Sixteen variants of a nanobody against cytidine deaminase

The target is a bacterial cytidine deaminase, with this sequence: MEVDQALVDSIIAFIARRFPGDESEGAAGMYTASGRLILSTAPDTLNDAVSLCHETGCLCEAYTLDDPVTASACVYREATDRYVILAPCGVCQERLFLYGPDVSIAVARKDDPTEWTKVKLGELQPHYWRGALE
The starting binder is a nanobody, numbered sequentially from its first residue: EVQLVESGGGLVQPGGSLRLSCAASGGTSNRKIMGWFRQAPGKEREFVAAIDRRSGITAYADSVKGRFTISADNSKNTAYLQMNSLKPEDTAVYYCAKKRKFGLYDWGQGTLVTVSS

Predicted structure:
Amino acid sequence: MEVDQALVDSIIAFIARRFPGDESEGAAGMYTASGRLILSTAPDTLNDAVSLCHETGCLCEAYTLDDPVTASACVYREATDRYVILAPCGVCQERLFLYGPDVSIAVARKDDPTEWTKVKLGELQPHYWRGALE
Amino acid sequence: EVQLVESGGGLVQPGGSLRLSCAASGGTSNRKIMGWFRQAPGKEREFVAAIDRRSGITAYADSVKGRFTISADNSKNTAYLQMNSLKPEDTAVYYCAKKRKFGLYDWGQGTLVTVSS
């Protein structure tokens, strides 16, 4: 499955449900090869060096289920009724690469981060470090 | 719209004690980590203490361990800093902070603590 508006909407609904109110909060959602939807968020940490990406829970659950990730999106509630799309950070890009360069990813539009376009994971790392090692 | 209001600062002699309070208002309280930073004249703002209000787990700067205690009263949406065995080097403006995502903070206006004979 590829990223679609239903995935993004599911993440938005999850944020609103899990974090009632209007403070900044985020979550991630993933589709799997069997057609599952997995949602996760991450706690604040006292030490930023051990912070977790919103995607971390999804990645671990997909692995536990032996059900590969095919699509991923991350959404952040920046303010009341303003939800922006976040591309995966470098750590999460490396973790997603377990499922290969064809994983479908939502990225923010340059002119409007509340809107998104879809890319393949491999497009985010055009000079991926293992390419030299084949 | 989150507001953090510190109180309890003042002048105290070396070896003395003060208790700082930070009352949070505005917004919802989805964020559970609150803490204290301080800034002495001519120095950068430095971390003092933090508490995760959900679990009660705390963290302290090495310079204050054993002398300062952070706590919280969740029913009052308030964090406290008990400062014992105060030294002249503890003199600073103390800022309450509430942690946001991505390494950002909401800040209070600060309360002055002066430790001097």
């Amino acid at each position: 499955m590829e990223v679609d508006q239903a995935l993004v909407d599911s993440i938005i609904a999850f944020i609103a449900r899990r974090f009632p109110g209007d403070e900044s909060e985020g979550a991630a959602g993933m589709y799997t090869a069997s057609g599952r939807l997995i949602l996760s968020t991450a706690p604040d940490t006292l030490n930023d060096a051990v912070s977790l990406c919103h995607e971390t829970g999804c990645l671990c659950e997909a692995y536990t289920l032996d059900d590969p990730v095919t699509a991923s999106a991350c959404v952040y509630r920046e303010a009341t009724d303003r939800y922006v799309i976040l591309a995966p950070c470098g750590v999460c890009q490396e973790r997603l690469f377990l499922y290969g360069p064809d994983v479908s990813i939502a990225v923010a539009r340059k002119d409007d981060p509340t809107e998104w376009t879809k890319v393949k994971l491999g497009e985010l790392q055009p000079h991926y470090w293992r390419g030299a090692l084949e | 719209e989150v507001q953090l209001v510190e109180s309890g600062g003042g002048l105290v002699q070396p070896g003395g004690s003060l208790r700082l309070s930070c009352a949070a208002s505005g917004g919802t309280s989805n964020r559970k980590i609150m803490g204290w930073f301080r800034q002495a004249p001519g120095k950068e703002r430095e971390f003092v203490a933090a508490i995760d209000r959900r679990s009660g787990i705390t963290a302290y700067a090495d310079s204050v361990k054993g002398r300062f205690t952070i706590s919280a009263d969740n029913s009052k949406n308030t964090a406290y800093l008990q400062m014992n065995s105060l030294k002249p080097e503890d003199t600073a403006v103390y800022y309450c902070a509430k942690k946001r995502k991505f390494g950002l903070y909401d800040w209070g206006q600060g309360t002055l603590v002066t430790v001097s004979s």
Every structure here, and every change in binding, was computed; none of it was measured.

The first variant carries threonine 28 to serine, asparagine 30 to serine and arginine 100 to lysine. Per the model, this trio probably boosts affinity for the target, so all three substitutions are carried forward. The backbone of Ser28 now hydrogen-bonds to the target's Glu23, where Thr28 only skimmed the surface nearby. Asn30 gave up its own backbone bond to Glu23, but Ser30 still rests on the target's Phe19 and its side chain bonds to Glu25. Residue 100 stays positive and peripheral. The small serines may simply let this loop settle closer, though the model can't say which substitution matters most.

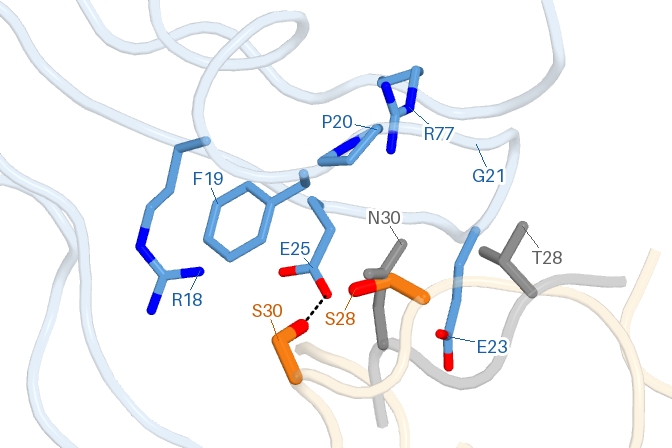
Threonine 28 to serine and asparagine 30 to serine, with old side chains in gray, new ones in orange and target residues, including Phe19, Glu23 and Glu25, in blue. Each close-up shows one of several predicted models, with close polar atoms joined by dashes; only those that persist from model to model count as bonds in the text.

Next come arginine 53 to threonine and phenylalanine 102 to tryptophan. For the binder carrying both, the association with the target is predicted to be disfavored relative to the best design so far, which stays as it was. Phe102 sits against the target's Tyr76 and Leu86, while Arg53 has no lasting contact. The model finds no reliable placement for this variant, so there are no new contacts to read. Tryptophan is also aromatic and largely nonpolar, so its chemistry alone doesn't explain the result.

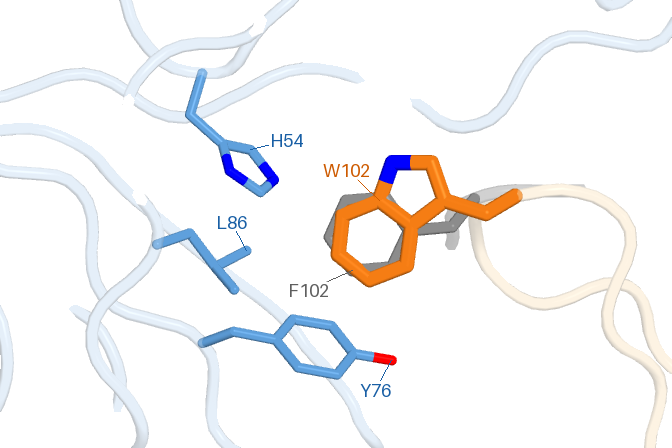
Phenylalanine 102 to tryptophan, near the target's His54, Tyr76 and Leu86.

The third variant combines glycine 27 to aspartate, isoleucine 33 to methionine and lysine 98 to glutamate. When the three were modeled, the complex with the target was strongly destabilized, and none is kept. In the best design so far, Lys98 forms a salt bridge with the target's Glu23, Gly27 lies close to Asp22 and Glu23, and Ile33 nestles against Asp44, Thr45 and Leu46. The variant has no dependable pose, but a likely problem is charge: two of the substitutions bring a negative side chain toward target residues that are already negative.

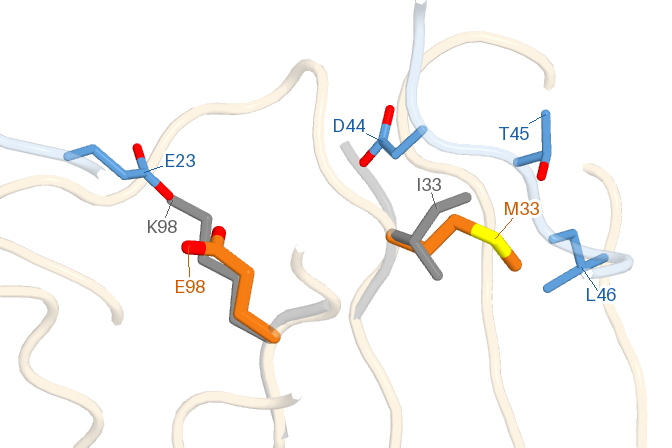
Isoleucine 33 to methionine and lysine 98 to glutamate, laid onto the earlier design's pose, near the target's Glu23, Asp44, Thr45 and Leu46.

Now glycine 27 to tryptophan is paired with phenylalanine 102 to tryptophan. Relative to the best design so far, the pair seems to disfavor complex formation with the target in the model, and it is dropped. Trp102 keeps the contacts Phe102 had with the target's Tyr76 and Leu86, but Trp27 finds no steady partner. Around it, Ser28 loses its bond to Glu23 and Ser30 comes away from Phe19. Lys32 gains a salt bridge with Glu25, and Lys101 gains one with Asp44. Perhaps these gains don't make up for the disturbed first loop.

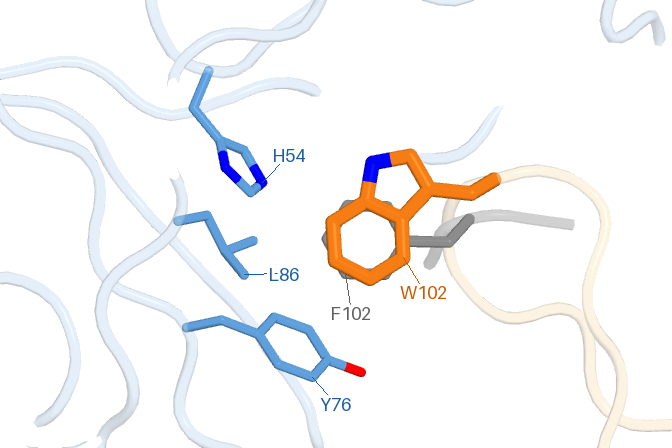
Phenylalanine 102 to tryptophan, near the target's His54, Tyr76 and Leu86.

Arginine 31 to tyrosine and lysine 100 to arginine follow. So, this variant versus the best design so far: the variant is predicted to bind far more weakly, and the best design is unchanged. Arg31 forms a salt bridge with the target's Glu25 and lies against Glu23 and Asp44, an acidic neighborhood. Lys100 only grazes Ser24, and arginine there keeps the positive charge. The variant's pose is unreliable, but losing the charge at position 31 is a plausible cause, since tyrosine can't form a salt bridge with those acids.

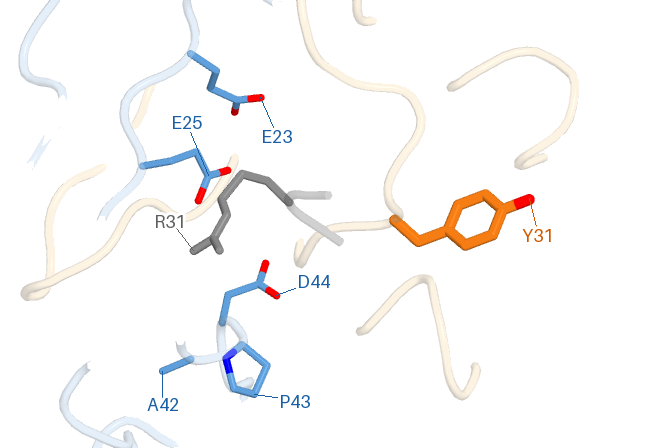
Arginine 31 to tyrosine, laid onto the earlier design's pose, near the target's Glu23, Glu25 and Asp44.

The next variant has serine 30 to glycine and phenylalanine 102 to tyrosine. Its predicted grip on the target is looser than before, so neither substitution is kept. Gly30 has no side chain to bond with the target's Glu25 and is left with only glancing contacts. Tyr102 still sits against Tyr76 and Leu86. Beside it, Lys101 trades its bonds to the backbone of Ala42 and to His54 for one to the backbone of Leu52. The lost side-chain contacts probably contribute, but the two substitutions can't be separated.

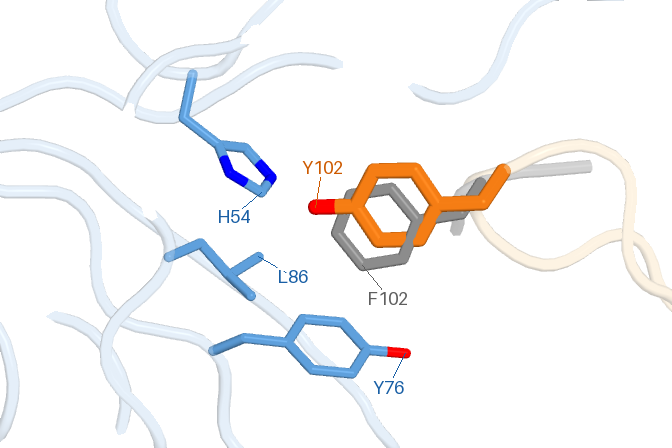
Phenylalanine 102 to tyrosine, near the target's His54, Tyr76 and Leu86.

Glycine 27 to tryptophan returns, now with arginine 53 to threonine. Per the model, this pair probably boosts affinity for the target, and both substitutions join the best design so far. Trp27 lies against the target's Glu23. Nearby, Val2 reaches Asp22, the backbone of Gly26 bonds to the backbone of Asp22, and Ser28 touches Pro20. In exchange, Ser30 loses Phe19 and Glu25. Neither Arg53 nor Thr53 has a steady contact. The large tryptophan may help by covering more of the target's surface, although its effect was not isolated.

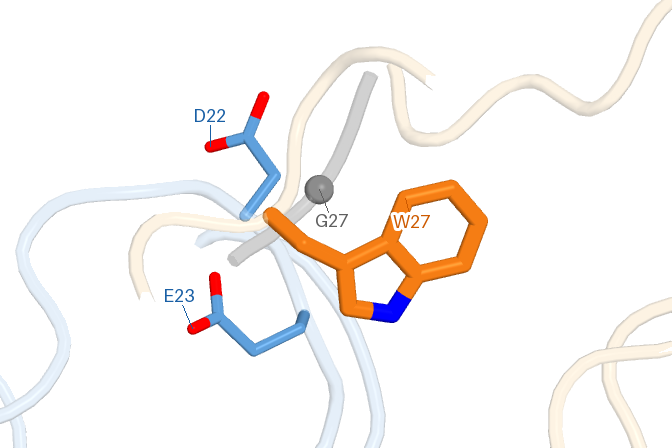
Glycine 27 to tryptophan, near the target's Asp22 and Glu23.

Serine 28 to glycine, isoleucine 33 to asparagine and alanine 50 to threonine are tried together. For the binder carrying them, the association with the target is predicted to be strongly disfavored relative to the best design so far, which stands. Ser28 touches the target's Phe19 and Pro20 and bonds to Glu23 through both backbone and side chain. Ile33 lies against Asp44, Thr45 and Leu46, and Ala50 is close to Leu46. The new pose can't be trusted, but glycine has no side chain to replace serine's bond, and polar asparagine is probably a poorer neighbor for Leu46.

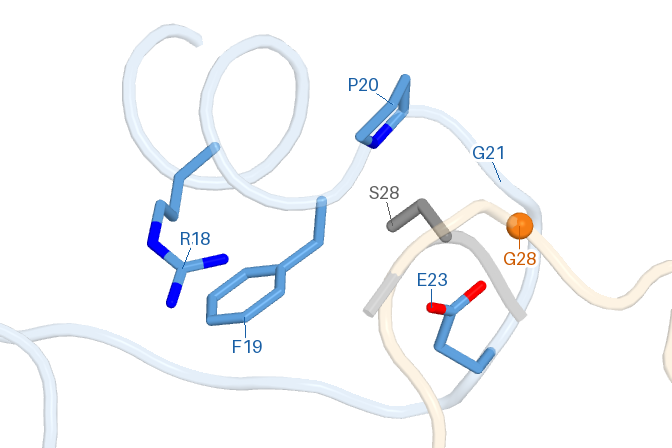
Serine 28 to glycine, near the target's Phe19, Pro20 and Glu23.

Arginine 54 to glycine is now joined by phenylalanine 102 to tryptophan. When the pair was modeled, the complex with the target was stabilized, and both substitutions are carried forward. Trp102 keeps the target's Tyr76 and Leu86 and adds His54, perhaps because its larger aromatic surface reaches further. Lys101 shifts too, gaining Ala42 and the backbone of Pro43 while losing Glu25 and Tyr76. Residue 54 has no steady contact before or after. The same tryptophan did poorly in two earlier combinations, so its value seems to depend on the rest of the design.

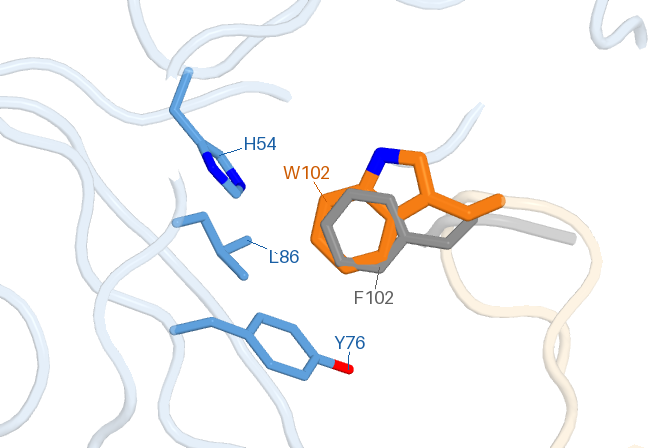
Phenylalanine 102 to tryptophan, near the target's His54, Tyr76 and Leu86.

Serine 29 to glutamate and lysine 99 to tyrosine come next. Relative to the best design so far, they seem to disfavor complex formation with the target strongly in the model, and both are dropped. The backbone of Ser29 bonds to the target's Glu23. The side chain of Lys99 bonds to the backbone of Thr45 and Leu46 and forms a salt bridge with Asp48. No trustworthy pose emerges, but charge offers a likely reason: glutamate adds a negative group near Glu23, and tyrosine removes the positive one facing Asp48.

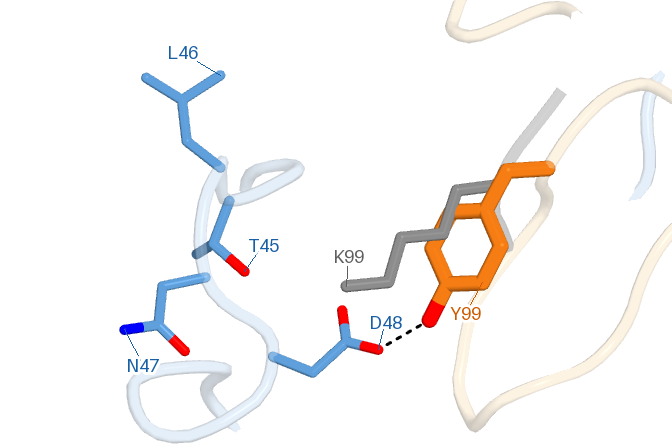
Lysine 99 to tyrosine, near the target's Thr45, Leu46 and Asp48.

The same two positions change again, with serine 29 to arginine and lysine 99 to asparagine. So, this variant versus the best design so far: the variant is predicted to bind far more weakly, and the best design stays. The contacts at stake are again Ser29's backbone bond to the target's Glu23 and Lys99's hold on Thr45, Leu46 and Asp48. The pose is again uncertain. Asparagine is shorter than lysine and uncharged, so the lost salt bridge with Asp48 is a reasonable suspect. Arginine's positive charge at position 29 evidently doesn't compensate.

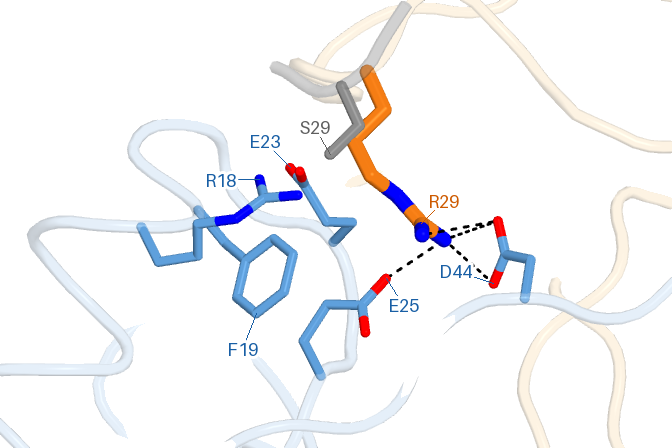
Serine 29 to arginine, near the target's Phe19, Glu23 and Glu25.

Glycine 26 to tyrosine is combined with isoleucine 57 to valine. This variant's predicted grip on the target is much looser than before, and neither substitution is kept. Tyr26 lies against the target's Glu23, but the backbone bond between Gly26 and Asp22 is gone. Val2 loses Asp22 and Glu23, and Trp27 loses Glu23. Val57 rests on Leu46 more firmly than Ile57 did, and Lys32 gains a salt bridge with Glu23. Tyrosine's bulk probably pushes its neighbors out of place.

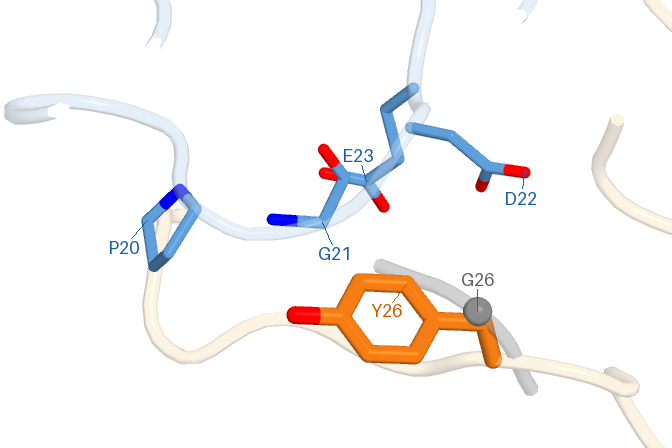
Glycine 26 to tyrosine, near the target's Asp22 and Glu23.

Here glycine 26 to asparagine meets lysine 101 to glutamine. Per the model, the pair probably lowers affinity for the target by a large margin, and the best design so far is unchanged. Asn26 keeps the backbone bond to the target's Asp22 and even lies against it. Gln101 keeps only a hydrogen bond to His54, losing the backbone of Ala42 and Pro43 and the salt bridge with Asp44. Since glutamine carries no charge, position 101 looks like the more probable source of the loss.

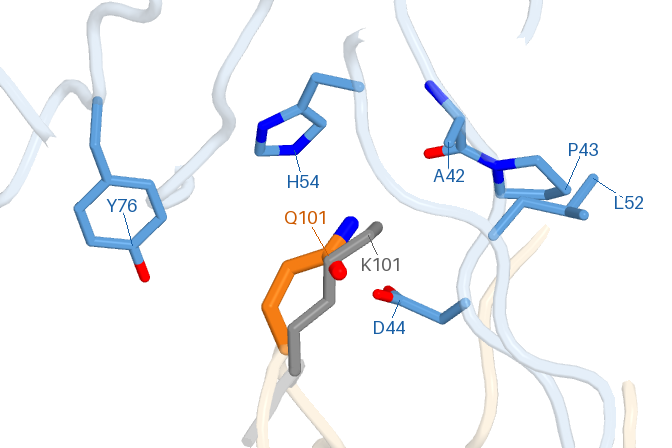
Lysine 101 to glutamine, near the target's Ala42, Pro43, Asp44 and His54.

Three substitutions follow: serine 28 to histidine, serine 29 to asparagine and tryptophan 102 to phenylalanine. For the binder carrying them, the association with the target is predicted to be strongly disfavored relative to the best design so far, and none is kept. His28 still touches the target's Pro20 but loses both bonds to Glu23, while Asn29 keeps its backbone bond there. Phe102 no longer reaches His54. Gly26 and Val2 also let go of Asp22. New contacts from Asp52 and Ile57 to Leu46 don't appear to compensate. Histidine's larger ring may fit poorly where serine sat.

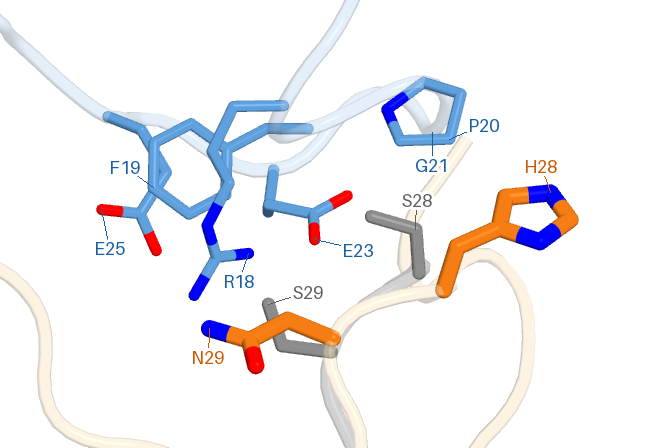
Serine 28 to histidine and serine 29 to asparagine, near the target's Phe19, Pro20 and Glu23.

Glycine 26 to glutamate is paired with serine 28 to histidine. When both were modeled, the complex with the target was strongly destabilized, and the best design so far remains. Glu26 places a negative charge close to the target's Asp22, where Gly26 had made a backbone bond, and repulsion is a likely cost. His28 touches Glu23 but makes neither of serine's bonds to it. Glu1 and Val2 lose Asp22, and Trp27 loses Glu23. Lys32 does gain a salt bridge with Glu23.

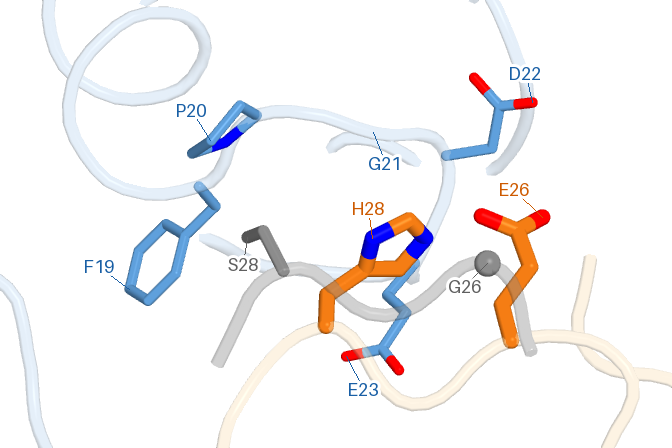
Glycine 26 to glutamate and serine 28 to histidine, near the target's Pro20, Asp22 and Glu23.

The last variant carries glycine 26 to arginine and lysine 101 to tyrosine. Relative to the best design so far, the pair seems to disfavor complex formation with the target strongly in the model, and it is set aside. Gly26 contributes its backbone bond to the target's Asp22, and Lys101 holds Ala42, Pro43, Asp44 and His54. The variant's pose is too uncertain to show what replaces them. Tyrosine can't supply lysine's positive charge beside Asp44, which may be part of the trouble.

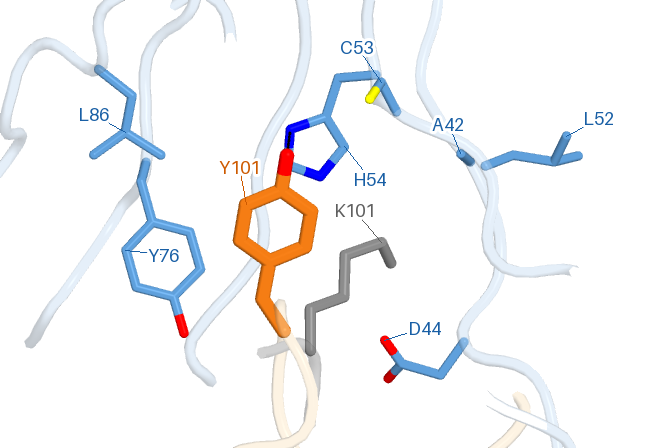
Lysine 101 to tyrosine, near the target's Ala42, Asp44 and His54.

The best design overall is therefore the one with serine 28, serine 30, lysine 100, tryptophan 27, threonine 53, glycine 54 and tryptophan 102, predicted to bind far better than the start: EVQLVESGGGLVQPGGSLRLSCAASGWSSSRKIMGWFRQAPGKEREFVAAIDTGSGITAYADSVKGRFTISADNSKNTAYLQMNSLKPEDTAVYYCAKKKKWGLYDWGQGTLVTVSS

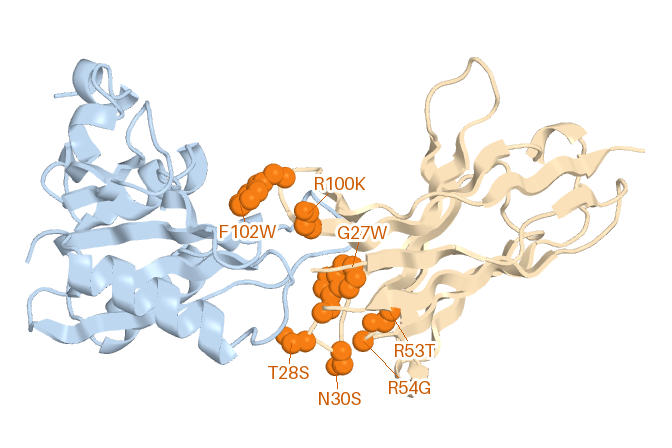
The whole final complex, with the target in pale blue, the binder in pale orange and the side chains that differ from the start as orange spheres.

What does this target want from a binder? The predictions favor positive side chains facing its acidic patches. Lys98 and Lys101 pair with the target's Asp44, Lys99 pairs with Asp48, and Arg31 bonds to the backbone of Asp44. Every variant that removed one of these charges fared far worse, though always alongside other substitutions.

They also favor a compact first loop. Gly26 and Ser29 offer backbone bonds to Asp22 and Glu23, and Ser28 bonds to Glu23 through backbone and side chain. All replacements tried at 26 and 29, and glycine or histidine at 28, came in variants that did far worse. Tryptophan at 27 can add cover over Glu23, but it did so only in the right company.

Nonpolar side chains suit two spots. Isoleucine 33 sits by Thr45 and Leu46, and neither methionine nor asparagine came through there. Position 102 wants an aromatic ring against Tyr76 and Leu86, with tryptophan also reaching His54 in the final design. Positions 53 and 54 make no steady contact, so they look like places for small side chains rather than anchors.

Above all, the predictions advise against new negative charge near Asp22 and Glu23: the variants with acids at 26, 27, 29 or 98 all fell far behind. Extra positive charge is no cure-all either, since arginine at 26 or 29 didn't rescue its variant.